# Mutations in a nanobody modelled against a BspA family surface protein

The starting design was a 112-residue nanobody (VHH) placed against loops of a bacterial BspA family leucine-rich repeat surface protein. All structures and effects on binding reported here were computed, not measured in a laboratory.

Target sequence: MKYTPKTKKELKTLCNDLSINLGDIDTSLITDMSQLFLNTERMNFSGIENWNVSNVEDMYSMFSDCKNFTSDLSRWNVSNVEDMRGMFYGCNSFTSDLSKWDTNKVIDMAFMFCDCNSFNADLSNWNVSNVEDMSYMFFHCKNFTSDLSRWNVSNVENMRGMFDDIPGYIKPNWCE

Starting nanobody: EVQLVESGGGLVQAGGSLRLSCVASGITDLDGEMAWYRQPPGNERDWVATIYYPFTLYADSVKGRFTVSRDNAKNTLYLQMNSLEPEDTATYYCWDFESKIWGQGTLVTVSS

Folding the sequences together gives this model.
């Protein structure tokens, strides 16, 4: 690891330098990755798969509008994340297998996969019992088919637009 | 209290552009969810676009042609409408999701 940023500002500076391979960055000290790649010019995310995100608490809009983002995040430890609002908003090519993510601390998933046209991971086993906002979470997820009927949504206060414009998708019984 | 006033409507030829404005007063959450709707003559109101900072959403019929934006310094929500078609003819309304308040609307007429 060539770089060990201690702050979000230092990490963002490194990520905005397109000459830096993301795999050279030790992210273990970072707790806030909100908006890290929002409006990025970066096209190559190679190495991000190996980031240590185990101390991250905030991933708000982390990859928002990263239309070419295709990295495999299946091995990420997201167990401390509380905010995933808009994390993959507009990630048209994103297809990563997120089925094993530990989402038990997440409070906000609004817009998380909004406009993720290629996304179709199996999310049936996610623990969403602490989530309070799922508005627009899968809006325009044209290929999404995961069966969410067993989700515990008892704390969700906003589901507006959650499954709008998904061709042929059968909403869970708990969705009004 | 919350008050919304739309303006910028008018008559335009197909292929033309208009920019609608919605001046909002009494809004306390400047990043809150707001939307544009439209009511074609003799029809119900249809959703057009939503802004919920930093996210924007568009109906399929306007995606790529319309852009919603917000200038918080002016308390103003905008709808930039490009490549207008006769089917875009409607009274356009802004909507605030928190207060559940409509503006009075601004008429857009697109001639062929």
């Amino acid at each position: 690891m060539k770089y060990t940023p201690k702050t979000k500002k230092e990490l963002k500076t490194l990520c905005n330098d397109l000459s830096i391979n993301l795999g050279d960055i030790d992210t273990s000290l970072i707790t806030d990755m909100s908006q890290l790649f929002l409006n990025t010019e970066r096209m190559n995310f190679s190495g991000i798969e190996n980031w240590n995100v185990s101390n991250v608490e905030d991933m708000y809009s982390m990859f928002s509008d990263c239309k070419n983002f295709t990295s495999d995040l299946s091995r990420w430890n997201v167990s401390n994340v509380e905010d995933m609002r808009g994390m993959f908003y507009g990630c048209n090519s994103f297809t990563s297998d997120l089925s094993k993510w530990d989402t038990n601390k997440v409070i906000d998933m609004a817009f998380m996969f909004c406009d993720c046209n290629s996304f179709n991971a199996d999310l049936s086993n996610w623990n969403v019992s602490n989530v309070e906002d799922m508005s627009y979470m899968f809006f325009h997820c044209k290929n999404f088919t995961s069966d969410l009927s067993r989700w515990n949504v008892s704390n969700v206060e906003n589901m507006r637009g959650m499954f709008d414009d998904i061709p042929g998708y059968i909403k869970p019984n708990w969705c009004e | 209290e919350v008050q919304l006033v739309e303006s910028g409507g008018g008559l335009v030829q197909a292929g033309g552009s208009l920019r609608l404005s919605c001046v909002a007063s009494g809004i306390t959450d400047l990043d809150g969810e707001m939307a544009w709707y439209r009511q074609p003559p003799g029809n119900e109101r249809d959703w057009v676009a939503t802004i919920y900072y930093p996210f924007t959403l568009y109906a399929d019929s306007v995606k790529g042609r319309f852009t919603v934006s917000r200038d918080n310094a002016k308390n103003t929500l905008y709808l930039q409408m490009n490549s207008l078609e006769p089917e875009d003819t409607a009274t356009y309304y802004c909507w605030d999701f928190e207060s559940k308040i409509w503006g009075q609307g601004t008429l857009v007429t697109v001639s062929s």

Residues are numbered sequentially along each chain, without an antibody scheme. In the nanobody's CDR2, Tyr52, Phe55, Thr56 and Leu57 met a largely aromatic target surface that included Tyr89, Phe111, Tyr136 and Phe139. Glu33 of CDR1 and Phe97 of CDR3 contacted target Arg160, while framework residues Trp47, Asp60 and Lys63 also reached the target. Each mutant was compared with its parent, the best design up to that point.

## 1. L57N

L57N made the nanobody far less likely to bind, by the model. Leu57 in CDR2 had rested against target Phe111, Tyr136 and Phe139, and the mutant could not be placed reliably. A polar amide was probably a poor partner for these rings.

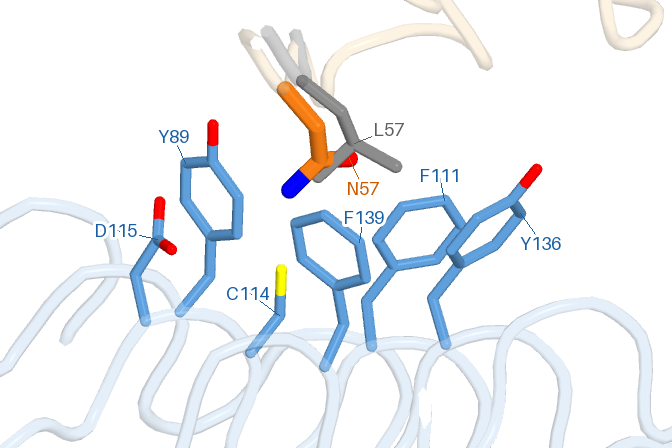
L57N near target Phe111, Tyr136 and Phe139, with the old side chain gray, the new one orange and target residues blue. In every panel, a dashed line is a polar contact in that particular model; a bond that most other predictions lack is treated as absent in the text.

## 2. P54G

The model rated P54G more likely to bind, and it became the parent. Both residues only grazed the target, but their CDR2 neighbours gained contacts: Tyr52 hydrogen-bonded to target Asp133, Tyr53 packed against Arg85, and Phe55 reached Tyr60. Nanobody Asp60 lost its salt bridge to target Lys142. Replacing rigid proline with glycine may have let the loop settle more closely.

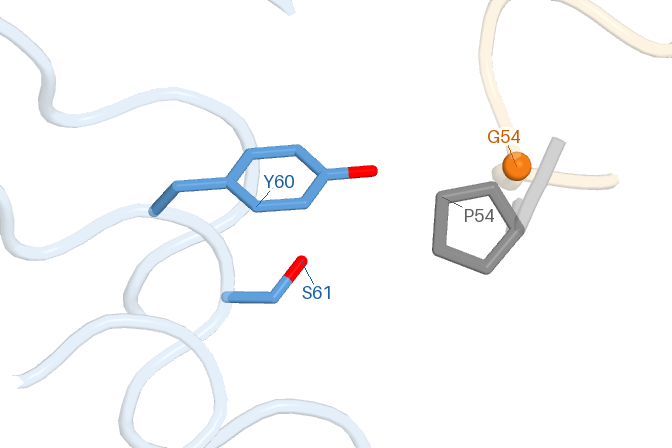
P54G beside target Tyr60 and Ser61.

## 3. Y52F+F97Y

Y52F+F97Y was much less likely to bind in the model. Phe52 still lay against target Phe111 but could not hydrogen-bond to Asp133, while Tyr97 kept the CDR3 contact with target Arg160. The missing hydroxyl at position 52 was a plausible cause, although this mutant did not isolate it.

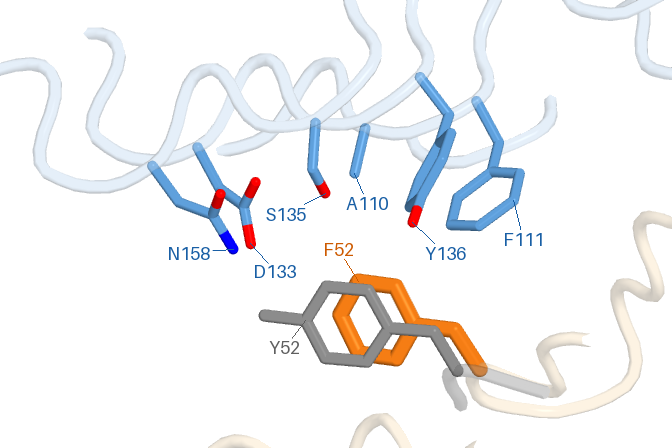
Y52F near target Phe111 and Asp133.

## 4. E33D+T56H

With E33D+T56H, predicted binding became less likely. The shorter Asp33 in CDR1 kept the salt bridge to target Arg160 but lost both packing and a hydrogen bond with Tyr136. In CDR2, His56 retained only the backbone hydrogen bond to target Tyr89, dropping threonine's additional bond. Either loss could have contributed.

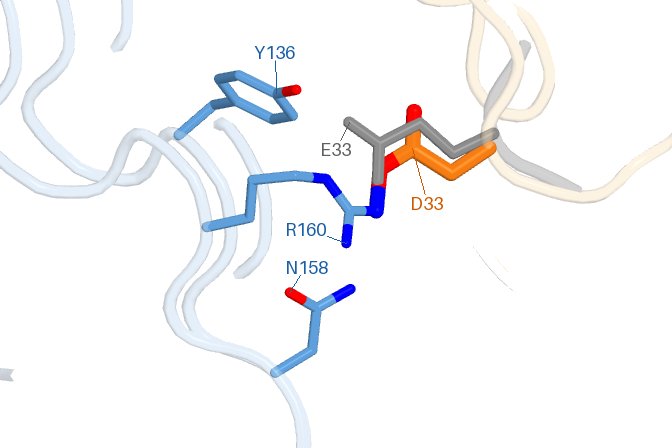
E33D near target Tyr136 and Arg160.

## 5. Y52L+F55R

Y52L+F55R was predicted to be far less likely to bind, and its pose changed. Phe55 had covered target Tyr60, Arg85, Gly86, Tyr89 and Phe111, whereas Arg55 lay against Phe139 and paired with Asp115. Leu52 kept target Phe111 but exchanged Asp133 for Tyr89. Removing both CDR2 rings, and adding a positive charge near target Arg85, may have disfavored the original placement.

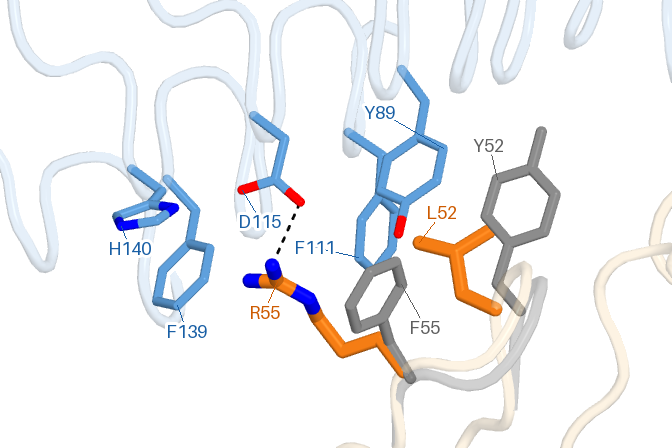
F55R and Y52L near target Tyr89, Phe111, Asp115 and Phe139, with the old binder laid onto the new pose.

## 6. F55W

By the model, F55W was less likely to bind. Tryptophan touched the same target residues as phenylalanine, so the contacts did not explain the decline. The larger ring may have fitted this site less comfortably.

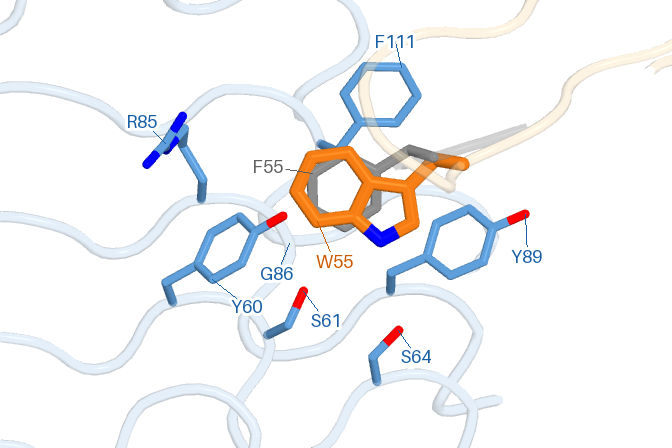
F55W among target Tyr60, Arg85, Gly86, Tyr89 and Phe111.

## 7. Y53N+L57I

Y53N+L57I was about as likely to bind as the parent, by the model, and was not retained. Asn53 gave up tyrosine's packing on target Arg85 and its hydrogen bond to Asp108. Ile57 kept target Tyr136 and Phe139 but lost Phe111. Either these contacts were dispensable or the mutations offset each other.

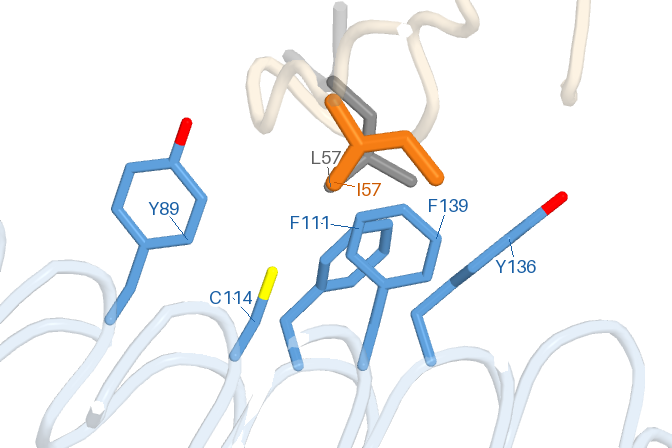
L57I near target Phe111, Tyr136 and Phe139.

## 8. Y52N

Y52N lowered the predicted likelihood of binding. Asn52 still touched target Phe111 but made no hydrogen bond to Asp133. A short amide probably could not supply both the broad ring and the polar reach of tyrosine.

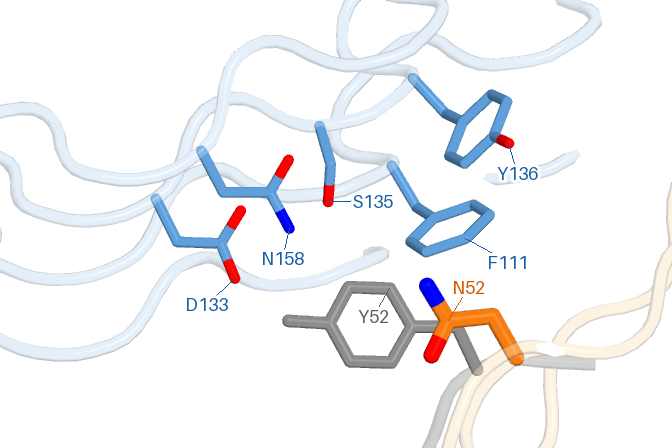
Y52N near target Phe111 and Asp133.

## 9. F55A+F97I

The model judged F55A+F97I far less likely to bind and found no dependable pose. The mutations removed the CDR2 ring spanning target Tyr60 to Phe111 and the CDR3 ring against target Arg160. Alanine presumably left much of the first site uncovered, but the two effects could not be separated.

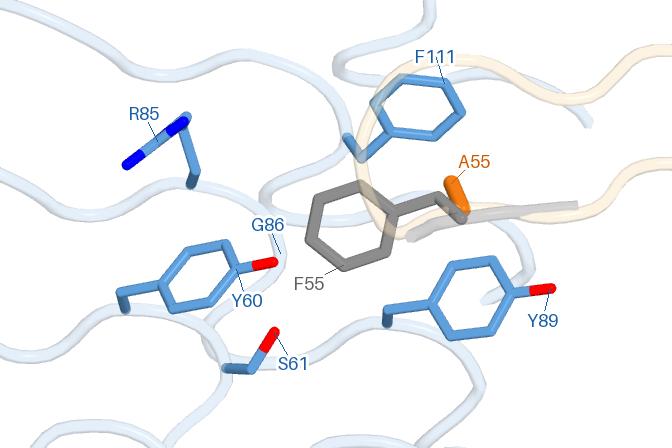
F55A near target Tyr60, Arg85, Tyr89 and Phe111, with the mutant laid onto the parent's pose.

## 10. E33W

Binding was much less likely for E33W, according to the model. Trp33 packed against target Ser135 and Tyr136 and hydrogen-bonded to Ser135, but glutamate's salt bridge to Arg160 and hydrogen bond to Tyr136 were gone. A new bond from nanobody Tyr37 to target Arg160 apparently did not compensate, suggesting that this site preferred a long acidic side chain.

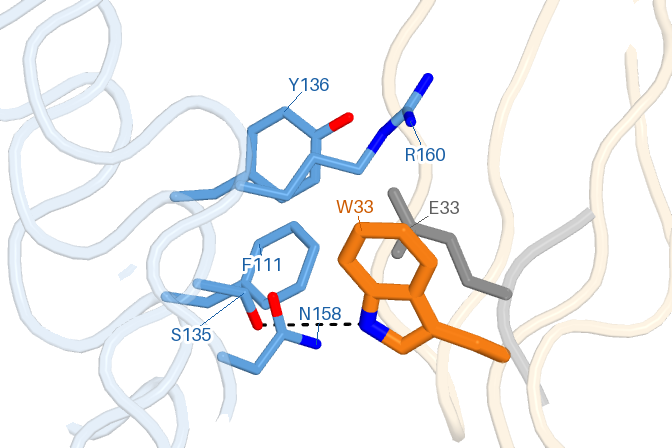
E33W near target Ser135, Tyr136 and Arg160.

## 11. T50W+Y53K

T50W+Y53K sharply reduced the modelled likelihood of binding. In CDR2, Thr50 had only brushed target Tyr136, whereas Trp50 hydrogen-bonded to it and packed against both it and Phe111. Nanobody Leu57 lost its own contact with that phenylalanine. Lys53 formed salt bridges to target Asp108 and Asp133 but sat near the positive Arg85. Crowding or repulsion may have outweighed the added contacts.

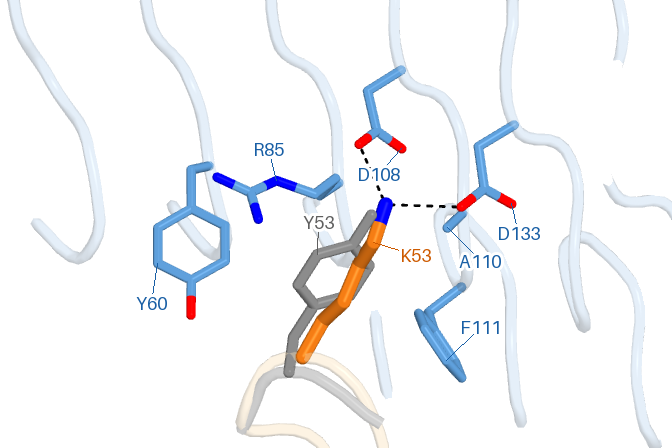
Y53K near target Arg85, Asp108 and Asp133.

## 12. Y53H+T56D

Y53H+T56D was less likely to bind, by the model. His53 stayed against target Arg85 without the hydrogen bond to Asp108, and Asp56 kept only the backbone bond to target Tyr89. Because mutant 7 had tolerated losing the Asp108 bond, the new side chains themselves may have been the problem.

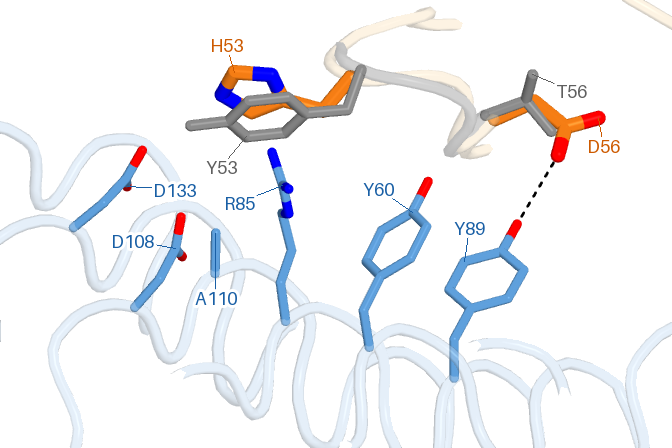
Y53H and T56D near target Arg85, Tyr89 and Asp108.

## 13. Y53L+F97Y

Y53L+F97Y came out more likely to bind in the model, and both mutations were carried forward. Leu53 traded target Arg85 and Asp108 for nonpolar packing against Phe111, while Tyr97 remained on Arg160. Nanobody Tyr52 lost its bond to target Asp133 and gained contact with Arg160, and nanobody Asp60 recovered its salt bridge to target Lys142. Neither mutation could be credited alone, but the Asp133 bond was evidently not essential.

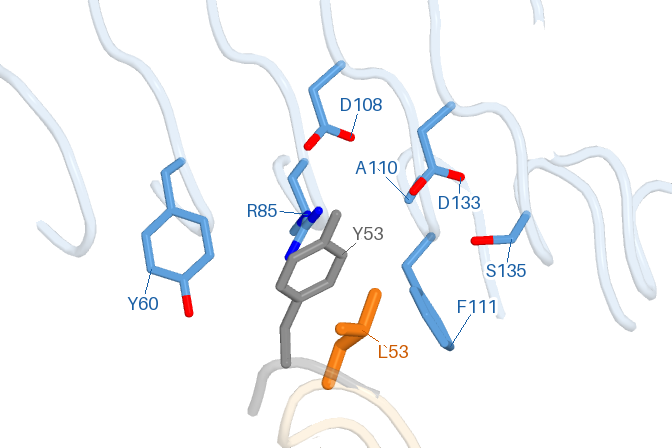
Y53L near target Arg85, Asp108 and Phe111.

## 14. T56R

T56R left the predicted likelihood of binding essentially unchanged, so the parent was kept. Arg56 preserved the backbone hydrogen bond to target Tyr89 and lost threonine's additional one. That loss alone therefore seemed unlikely to explain mutants 4 and 12.

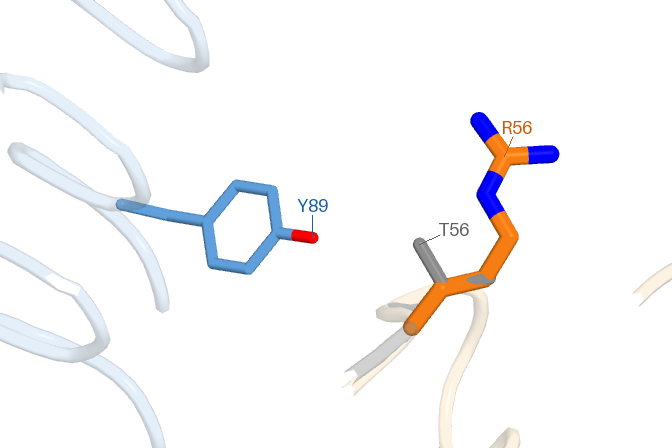
T56R beside target Tyr89.

## 15. M34L+L57I

The model found M34L+L57I more likely to bind, making it the new parent. Position 34 in CDR1 made no lasting target contact with either side chain. Ile57 again kept target Tyr136 and Phe139 while releasing Phe111. These contacts did not account for the gain, which might have reflected better packing within the nanobody.

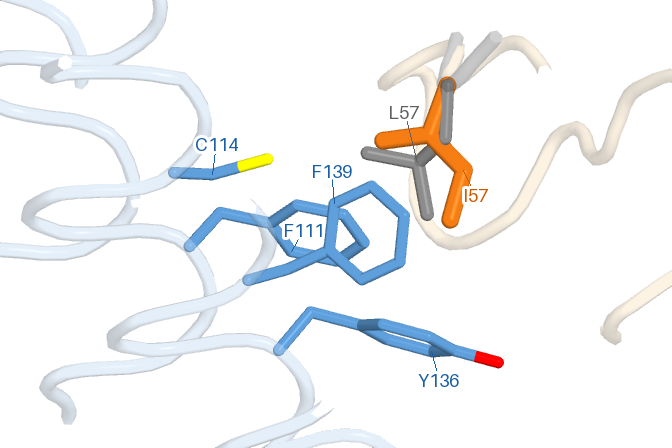
L57I near target Phe111, Tyr136 and Phe139.

## 16. L53Y+I57F

L53Y+I57F was far less likely to bind, by the model. Leu53 had by then contacted both target Arg85 and Phe111, and tyrosine kept only Arg85. Phe57 added target Phe111 and Cys114 to its partners, and nanobody Tyr52 gained a hydrogen bond to target Arg160. Since earlier parents had carried Tyr53, excess bulk at position 57 was a plausible but unisolated cause.

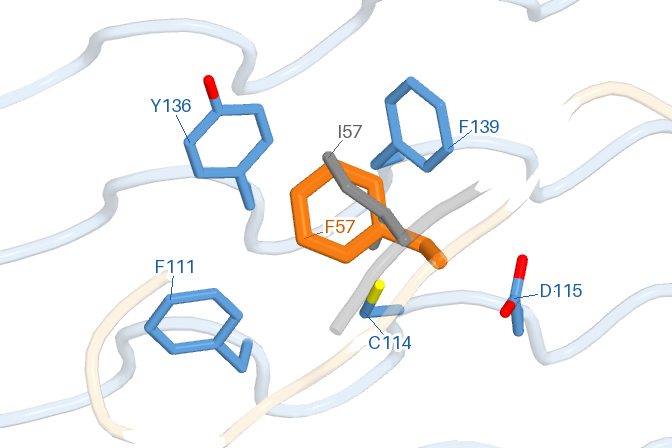
I57F among target Phe111, Cys114, Tyr136 and Phe139.

## The best design and what the target favored

Mutant 15, carrying M34L+Y53L+P54G+L57I+F97Y, was the best design. It had a confidently modelled interface and was predicted to be far more likely to bind than the starting nanobody.

Final nanobody: EVQLVESGGGLVQAGGSLRLSCVASGITDLDGELAWYRQPPGNERDWVATIYLGFTIYADSVKGRFTVSRDNAKNTLYLQMNSLEPEDTATYYCWDYESKIWGQGTLVTVSS

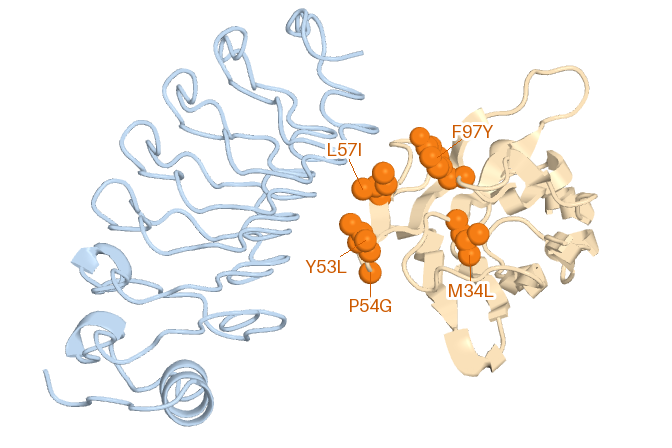
The final complex, with the target pale blue, the nanobody pale orange and side chains differing from the start shown as orange spheres.

The predictions favored a CDR2 that covered the target's aromatic surface with side chains of the right size. Phe55 spanned target Tyr60, Arg85, Gly86, Tyr89 and Phe111, and Tyr52 finally lay against target Phe111, Tyr136 and Arg160 while hydrogen-bonding to Asn158. Every mutant that replaced either ring fared worse. Position 57 suited leucine or isoleucine against target Tyr136 and Phe139. Glycine was preferred to proline at 54, and leucine served well at 53. Position 56 bonded to target Tyr89 through the backbone and accepted threonine or arginine.

Outside CDR2, the model favored Glu33, which reached both target Tyr136 and Arg160, and accommodated phenylalanine or tyrosine at 97 against that arginine. Framework Trp47, Asp60 and Lys63 met target Phe139, His140 and Lys142, and Asp115, respectively, but were never varied.

The predictions argued against asparagine at nanobody position 52 or 57 and tryptophan at 33 or 55. On weaker evidence from double mutants, they also discouraged Trp50, Lys53 and Phe57, all of which added contacts in designs modelled as far less likely to bind.